Designing a minibinder against a probable potassium channel protein

Target, a probable potassium channel protein from Hyphomicrobiales, possibly a single domain of it: MELRRLNGHGLSLTLVAAVPLFQKLGSAALIEIVRALRPRIVPAGSVICRKGEVGDQMFFIVEGRVTVATPDHPVELGAGNFFGEMALISGDPRSATVSAATEVSLLSLYAVDFQMLSSSSPEIAETIRKTALERRGGAPGLP

Starting binder, 70 residues: MRRRLTRAERDANVSRLLAETYPEALEILVGAFRAMRDGSPEALERYLAKAQALDRRVLRAVDRGRYRPR

Predicted structure:
């Protein structure tokens, strides 16, 4: 069964409701980013990001929970959250290991697609940067 | 005389319509993921069709905003 149909035009506005970050985008930018998103299901216990590795994508959580291994104690992220964005924004290596605490339904965005979208629709990159900075303002140790 | 919506008016209509569709859109997206997990191509096709129909309803409602004064 092919998952690519979830990335079609029919899901562009549907994805806005699942990812609060996208609610800040105009309709043209929404259509573009939805075409770049890839659906993925990750089993419980799987490592999604490994600390120190060069990352090539970020992830948006549709259902389930992940655990971020921060130095102090694990942090859980659930539906509506995202992680791994710094690989796209700054190109930094993964700052923490992220594992699936439950089975997780994700939408992924590859760095190469993000760069293309940033050129054609700068609003997308701007929104991701701004939202990531707002989240980090209260928790600077998070990825 | 008909009045065209400004860009700001269109954007506000889009934002309102997206907020109104959030529960339905989330249900469709979660349902599609679960259909993929369960290996049900028939269920997946139904959820994808629902997503397409929702998208068309929202786009038509945005376009009808030009005719709201009726």
């Amino acid at each position: 069964m092919e998952l690519r149909r979830l990335n079609g035009h029919g899901l562009s506005l549907t994805l806005v409701a699942a990812v609060p970050l996208f609610q800040k985008l105009g309709s043209a930018a929404l259509i573009e980013i939805v075409r770049a998103l890839r659906p993925r299901i990750v089993p419980a216990g799987s490592v999604i990001c490994r600390k120190g590795e060069v990352g090539d994508q970020m992830f948006f959580i549709v259902e389930g929970r992940v655990t971020v291994a921060t130095p102090d104690h694990p942090v859980e992220l659930g539906a509506g959250n995202f992680f791994g964005e710094m690989a796209l924004i700054s190109g930094d290596p993964r700052s923490a290991t992220v594992s699936a605490a439950t089975e997780v339904s994700l939408l992924s965005l590859y760095a190469v697609d993000f760069q293309m979208l940033s050129s054609s629709s700068p609003e997308i990159a701007e929104t991701i940067r701004k939202t990531a900075l707002e989240r980090r303002g209260g928790a600077p140790g998070l990825p | 005389m008909r009045r065209r919506l400004t860009r700001a008016e269109r954007d506000a209509n889009v934002s309102r319509l997206l907020a109104e569709t959030y529960p339905e859109a989330l249900e469709i997206l979660v349902g599609a993921f679960r259909a993929m997990r369960d290996g049900s191509p028939e269920a997946l096709e139904r959820y994808l069709a629902k997503a397409q129909a929702l998208d068309r309803r929202v786009l038509r409602a945005v376009d009808r905003g030009r005719y709201r004064p009726r």

The site combined a helical stretch near the target's N-terminus with neighbouring strands. From the binder's first helix, Leu18, Tyr22, Ala25, Ile28 and Leu29 lay along target residues 13 to 18, while Phe33 rested on target Pro39, Ile41, Val62 and Ser105 to Leu107. Binder Arg34 and Arg37 formed salt bridges with target Glu63 and Glu103. The second helix contributed Leu48, Asp55 and Val58. All structures and changes in binding described here were computed, not measured.

Step 1, Arg37→Asn, made predicted binding weaker. The arginine had packed against target Glu103 and paired with its charge, and the variant could not be placed reliably on the target. Asparagine is short and neutral, so losing the salt bridge was the likely cause. The starting binder remained the working design.

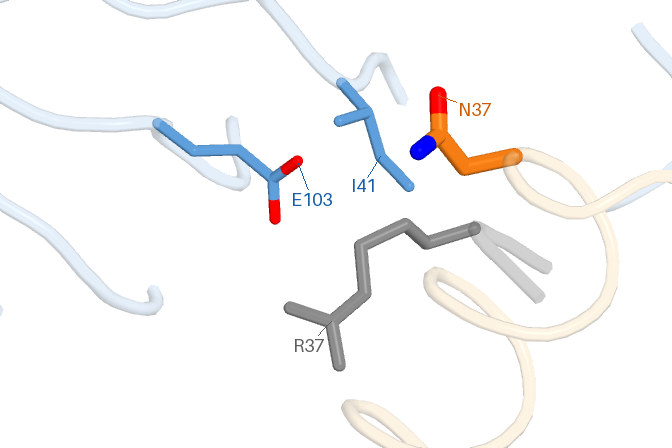
Arg37→Asn beside target Ile41 and Glu103, with the old side chain gray, the new one orange and target residues blue. The close-ups each come from a single predicted structure, whose polar contacts are dashed; the discussion ignores those that don't recur across predictions.

In step 2, Ala25→Thr + Leu48→Asp was predicted to bind worse and had no dependable pose. Ala25 had touched target Thr14, and Leu48 target Leu6. Either a branched side chain in a tight space or a charge beside a leucine could have been responsible.

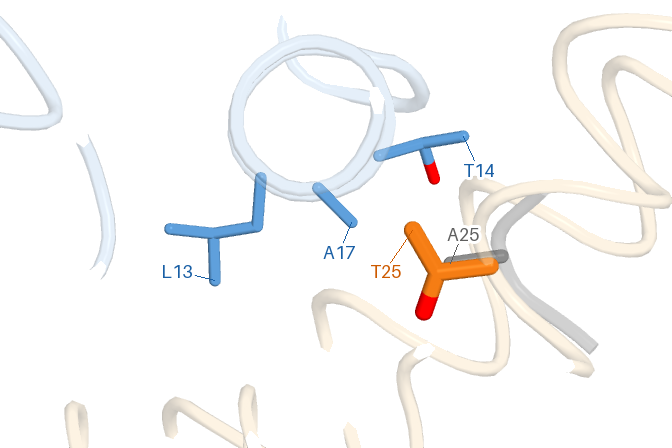
Ala25→Thr with target Leu13, Thr14 and Ala17.

Step 3, Ala25→Met + Pro41→Val + Leu48→Gly, also weakened predicted binding, leaving the pose uncertain. Methionine added bulk near target Thr14, and glycine removed the side chain that had met target Leu6. Binder Pro41 had made no lasting contact.

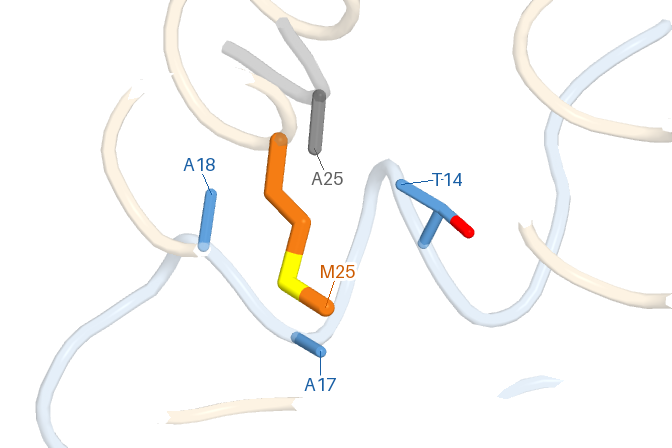
Ala25→Met near target Thr14, Ala17 and Ala18.

With Leu48→Met in step 4, predicted binding was about the same, and the edit was not kept. The side chain moved from target Leu6 to Gly10 and Leu15, apparently trading one nonpolar contact for a comparable one.

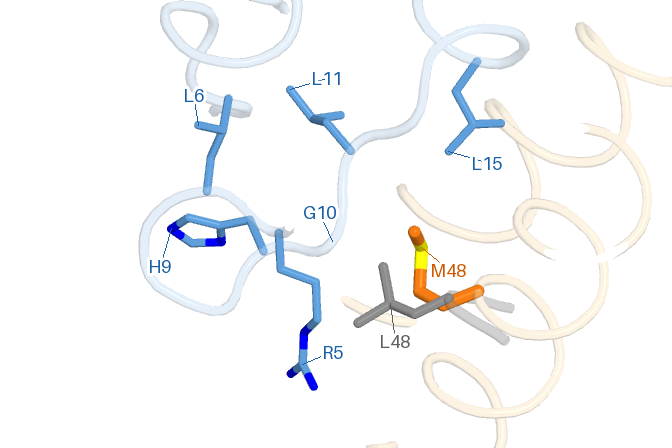
Leu48→Met among target residues including Leu6, Gly10 and Leu15.

Step 5, Leu18→Met + Ala51→Pro, was predicted to bind worse, with no reliable placement. Leu18 had lain against target Leu13 and Val16, and Ala51 had grazed target Gly10, Leu11 and Thr14. Proline disrupts helices, making it a suspect, though it was not tested alone.

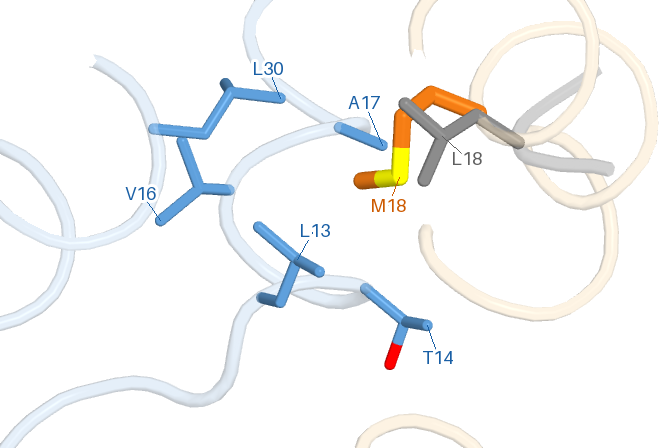
Leu18→Met with target Leu13, Val16 and their neighbours.

For Ala25→Ile + Arg34→Glu + Val58→Ala, step 6, predicted binding was weaker and the pose unresolved. The edits enlarged the side chain facing target Thr14, reversed the charge paired with target Glu63 and trimmed the residue touching target Leu13. Each could have contributed.

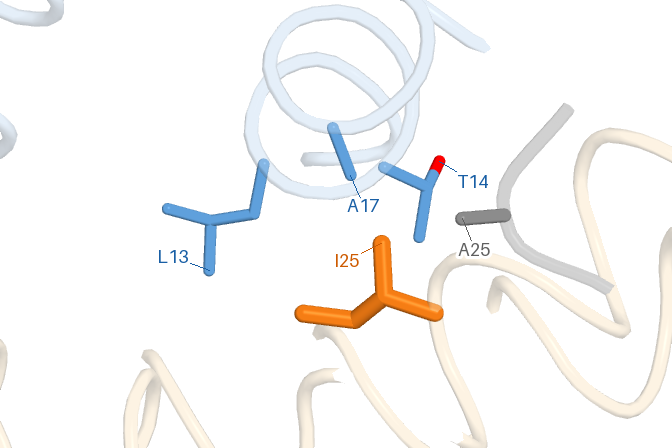
Ala25→Ile beside target Leu13, Thr14 and Ala17.

Step 7, Phe33→Tyr + Pro41→Gln, gave weaker predicted binding and no trustworthy complex. Phe33 had occupied the largely nonpolar patch around target Ile41, Val62 and Leu107, where an added hydroxyl might have lacked room or a partner. The edit at binder position 41 lay off the interface but could not be ruled out.

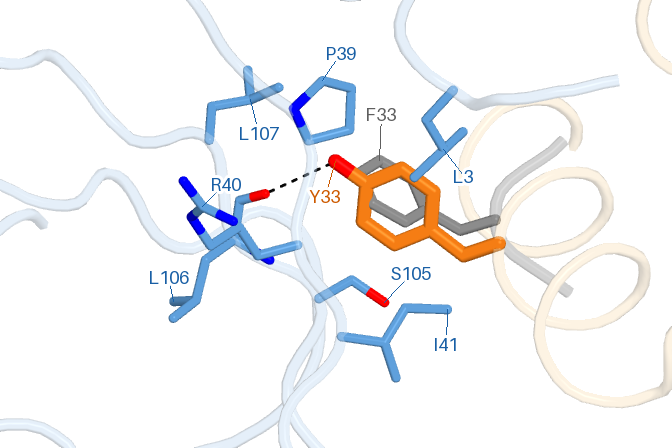
Phe33→Tyr with target residues including Pro39, Ile41 and Leu107.

In step 8, Met36→Gln + Arg37→Lys + Ala51→Gln was predicted to bind worse, again without a settled pose. Met36 had brushed target Met1, Pro39 and Ile41. Lysine kept the charge facing target Glu103 but shortened its reach, while glutamine at 51 added bulk near target Gly10. Their effects could not be separated.

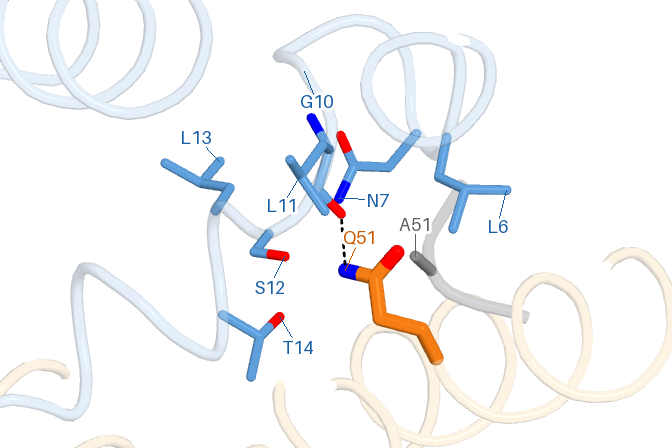
Ala51→Gln near target Gly10, Leu11 and Thr14.

Leu54→Met, step 9, left predicted binding essentially unchanged and was set aside. Methionine packed against target Thr14, which leucine had only grazed. Binder Asp55 shifted from target Gly10 to Ser12, and binder Leu18 lost target Leu13, so gains and losses may have cancelled.

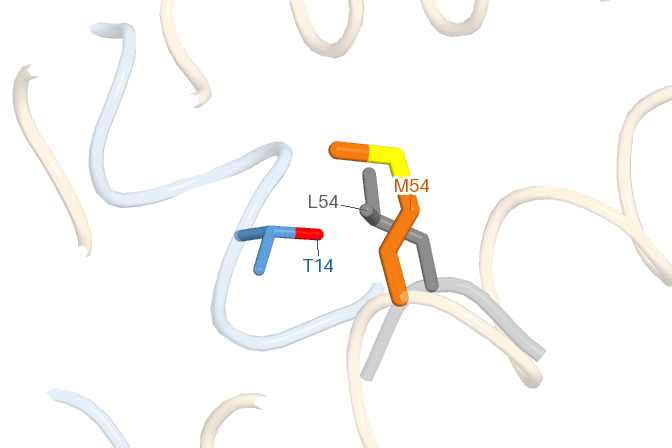
Leu54→Met next to target Thr14.

Step 10, Ala25→Leu + Phe33→Trp + Gln52→Glu, weakened predicted binding, and no pose could be trusted. Larger side chains faced both target Thr14 and the patch around target Ile41, suggesting crowding. Gln52 had only skimmed target Gly10.

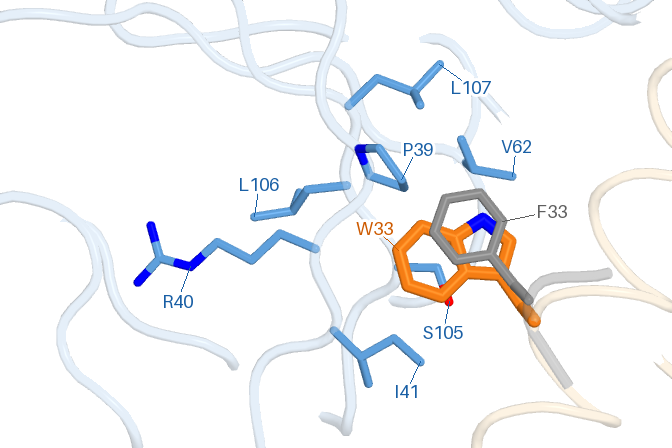
Phe33→Trp, laid onto the earlier design's pose, with target residues including Ile41, Val62 and Leu107.

After Leu18→Tyr in step 11, predicted binding was much as before, so leucine stayed. Tyrosine held target Leu13 and Val16 and reached Leu30, while binder Asp55 lost target Gly10. There was evidently room for a ring, but no clear benefit.

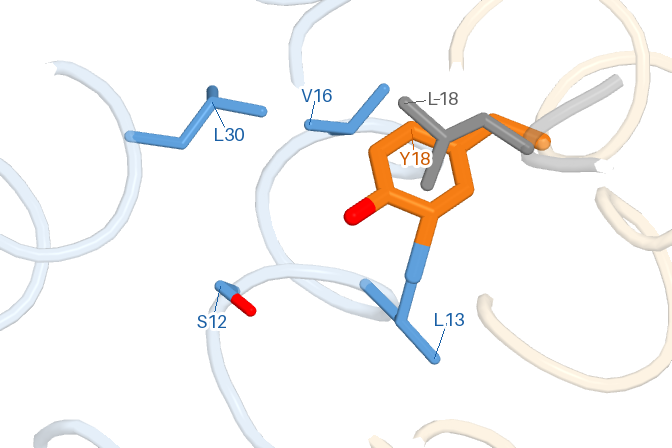
Leu18→Tyr with target Ser12, Leu13, Val16 and Leu30.

Step 12, Leu18→Phe + Leu29→Trp, was predicted to bind worse and lacked a reliable pose. Since position 18 had tolerated tyrosine, suspicion fell more on tryptophan, which may have been too large for the space Leu29 filled among target Leu15, Ala18 and Val62.

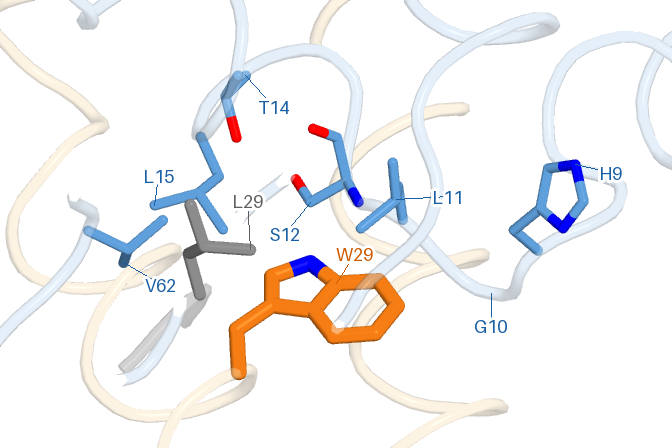
Leu29→Trp among target residues including Thr14, Leu15 and Val62.

Predicted binding was also weaker with step 13, Leu29→Val + Arg37→Met + Leu44→Met, whose placement was uncertain. Valine offered less reach toward target Leu15 and Val62, and methionine at 37 could not form the salt bridge with target Glu103. Binder Leu44 had made no consistent contact.

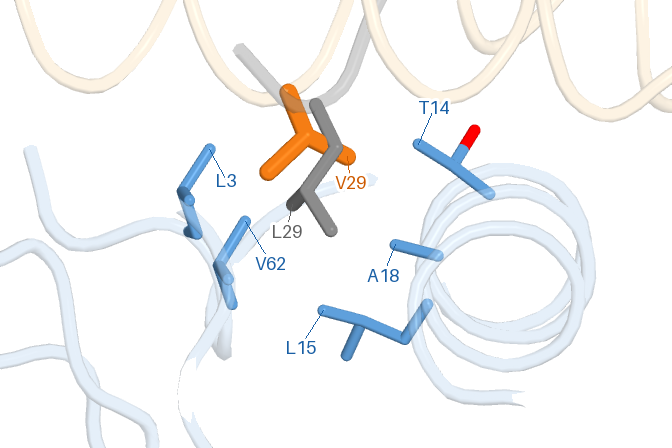
Leu29→Val with target residues including Leu15, Ala18 and Val62.

In step 14, Gly31→Gln made predicted binding much stronger and gave a new working design. Neither residue held a steady contact with the target, but the pose shifted. Binder Ala25 and Ile28 gained target Leu15, Leu18 moved from target Leu13 to Ala17, Asp55 left target Gly10, and Val58 left target Leu13. These contacts did not clearly explain the gain. Glutamine favors a helix more than glycine does and may have steadied the first helix.

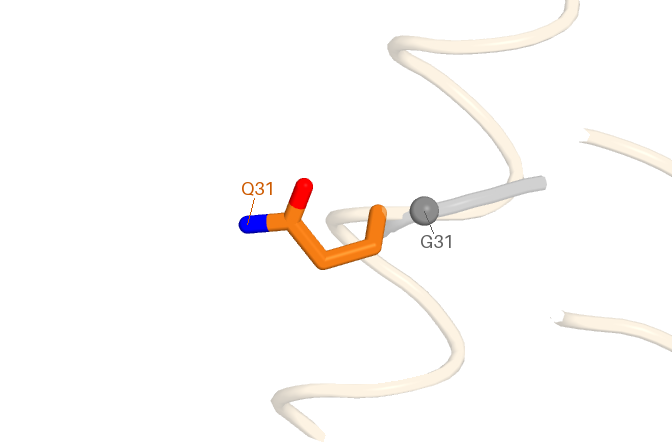
Gly31→Gln, with no target residue close enough to be drawn.

Step 15, Leu26→Trp + Ala51→Gly, was predicted to bind far better, and both edits were carried forward. Leucine had touched only target Ala18, whereas the broad tryptophan ring also covered Val19, Pro20, Val62 and Gly80. Position 51 exchanged packing on target Leu15 for backbone hydrogen bonding with Ser12 and Thr14, perhaps because glycine allowed a closer approach. Binder Val58 lost target Thr14. Neither edit could be credited alone.

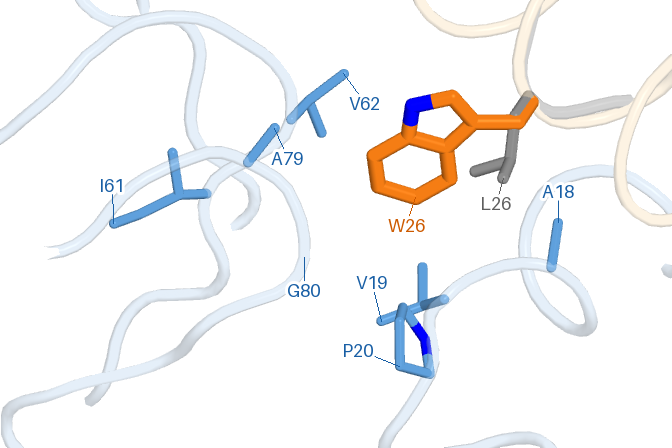
Leu26→Trp with target residues including Ala18, Val19, Pro20, Val62 and Gly80.

Thr21→Asn, step 16, made little difference to predicted binding and was dropped. Both small polar side chains only brushed target Thr14, although binder Gly51 lost its hydrogen bond to that residue.

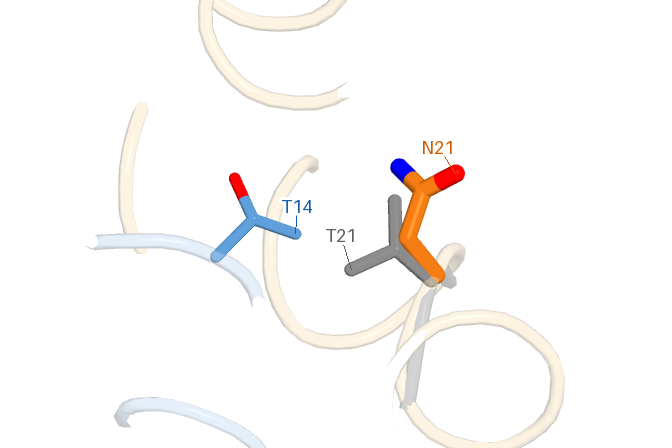
Thr21→Asn near target Thr14.

With Leu18→Ser + Arg34→Asn + Leu48→Glu in step 17, predicted binding was far weaker. Serine merely grazed target Thr14 and Ala17, where leucine had packed. Asparagine gave up the salt bridge with target Glu63, and glutamate exchanged target Leu6 for Arg5 while keeping Gly10. Binder Ala25, Trp26 and Gly51 also lost contacts, suggesting a general loosening.

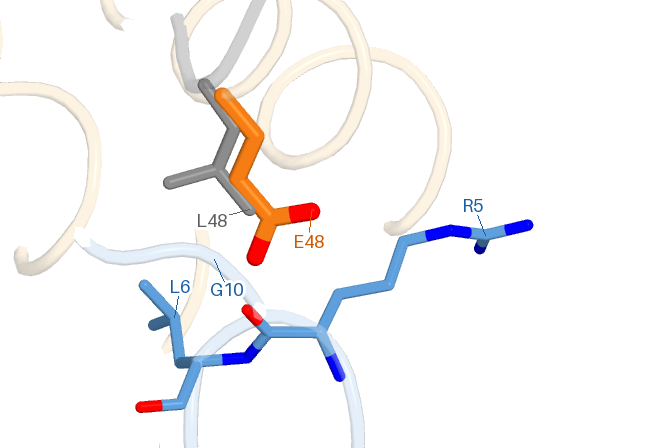
Leu48→Glu with target Arg5, Leu6 and Gly10.

Step 18, Asp55→Glu, left predicted binding about level and was not adopted. The longer acid still packed on target Ser12 and Leu13 and bonded to the Leu13 backbone. It lost aspartate's hydrogen bonds to target Thr14, and binder Ala25 lost that residue too, at little apparent cost.

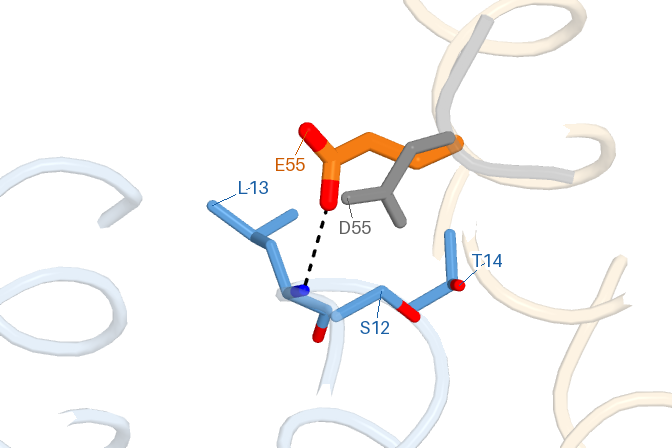
Asp55→Glu beside target Ser12, Leu13 and Thr14.

In step 19, Asp11→Glu + Ser15→Gln + Ala25→Gly was predicted to bind better and became the working design. Positions 11 and 15 had made no steady contacts, but their longer side chains reached a target loop. Glu11 hydrogen bonded to target Ser27, including its backbone, and Gln15 to the backbone of target Leu25. Gly25 only grazed target Thr14, Leu15 and Ala18, while binder Leu18 lost target Thr14 and Ala17, and Trp26 lost target Gly80. The new bonds plausibly outweighed the lost packing, though no edit was isolated.

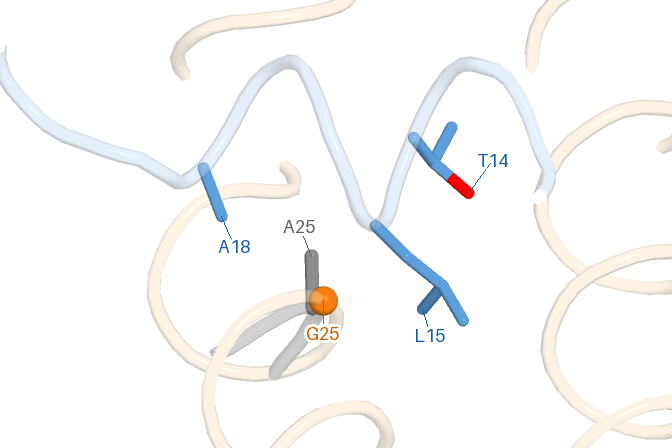
Ala25→Gly with target Thr14, Leu15 and Ala18.

The best design overall combined the edits of steps 14, 15 and 19. It had a confidently modelled interface and was predicted to bind far better than the starting binder.

Final binder: MRRRLTRAEREANVQRLLAETYPEGWEILVQAFRAMRDGSPEALERYLAKGQALDRRVLRAVDRGRYRPR

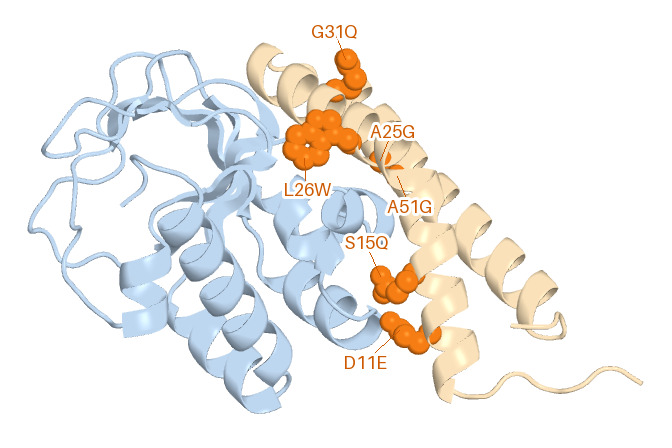
The whole final complex, with the target pale blue, the binder pale orange and side chains that differ from the start as orange spheres.

For this target, the predictions favored a nonpolar centre on the binder's first helix: Trp26 across target Ala18 to Pro20, Leu29 against target Leu15 and Val62, and Phe33 on the patch around target Ile41. Binder Arg34 and Arg37 supplied positive partners for target Glu63 and Glu103, and the helix-friendly Gln31 helped without a steady contact of its own. The best design also had long polar side chains at 11 and 15 reaching the target loop, glycines at 25 and 51, and an acid at 55 bonding to the target backbone. Binder Tyr22, Ile28, Met36, Leu48 and Leu54 added packing, and Glu45 paired with target Arg5.

The predictions argued against replacing either arginine, enlarging residues 25 or 51, resizing 29 or 33, and giving up a sizeable nonpolar side chain at 18 or 48. Of these warnings, only the one for Arg37 rested on a single edit, and the others came from combinations and remained tentative.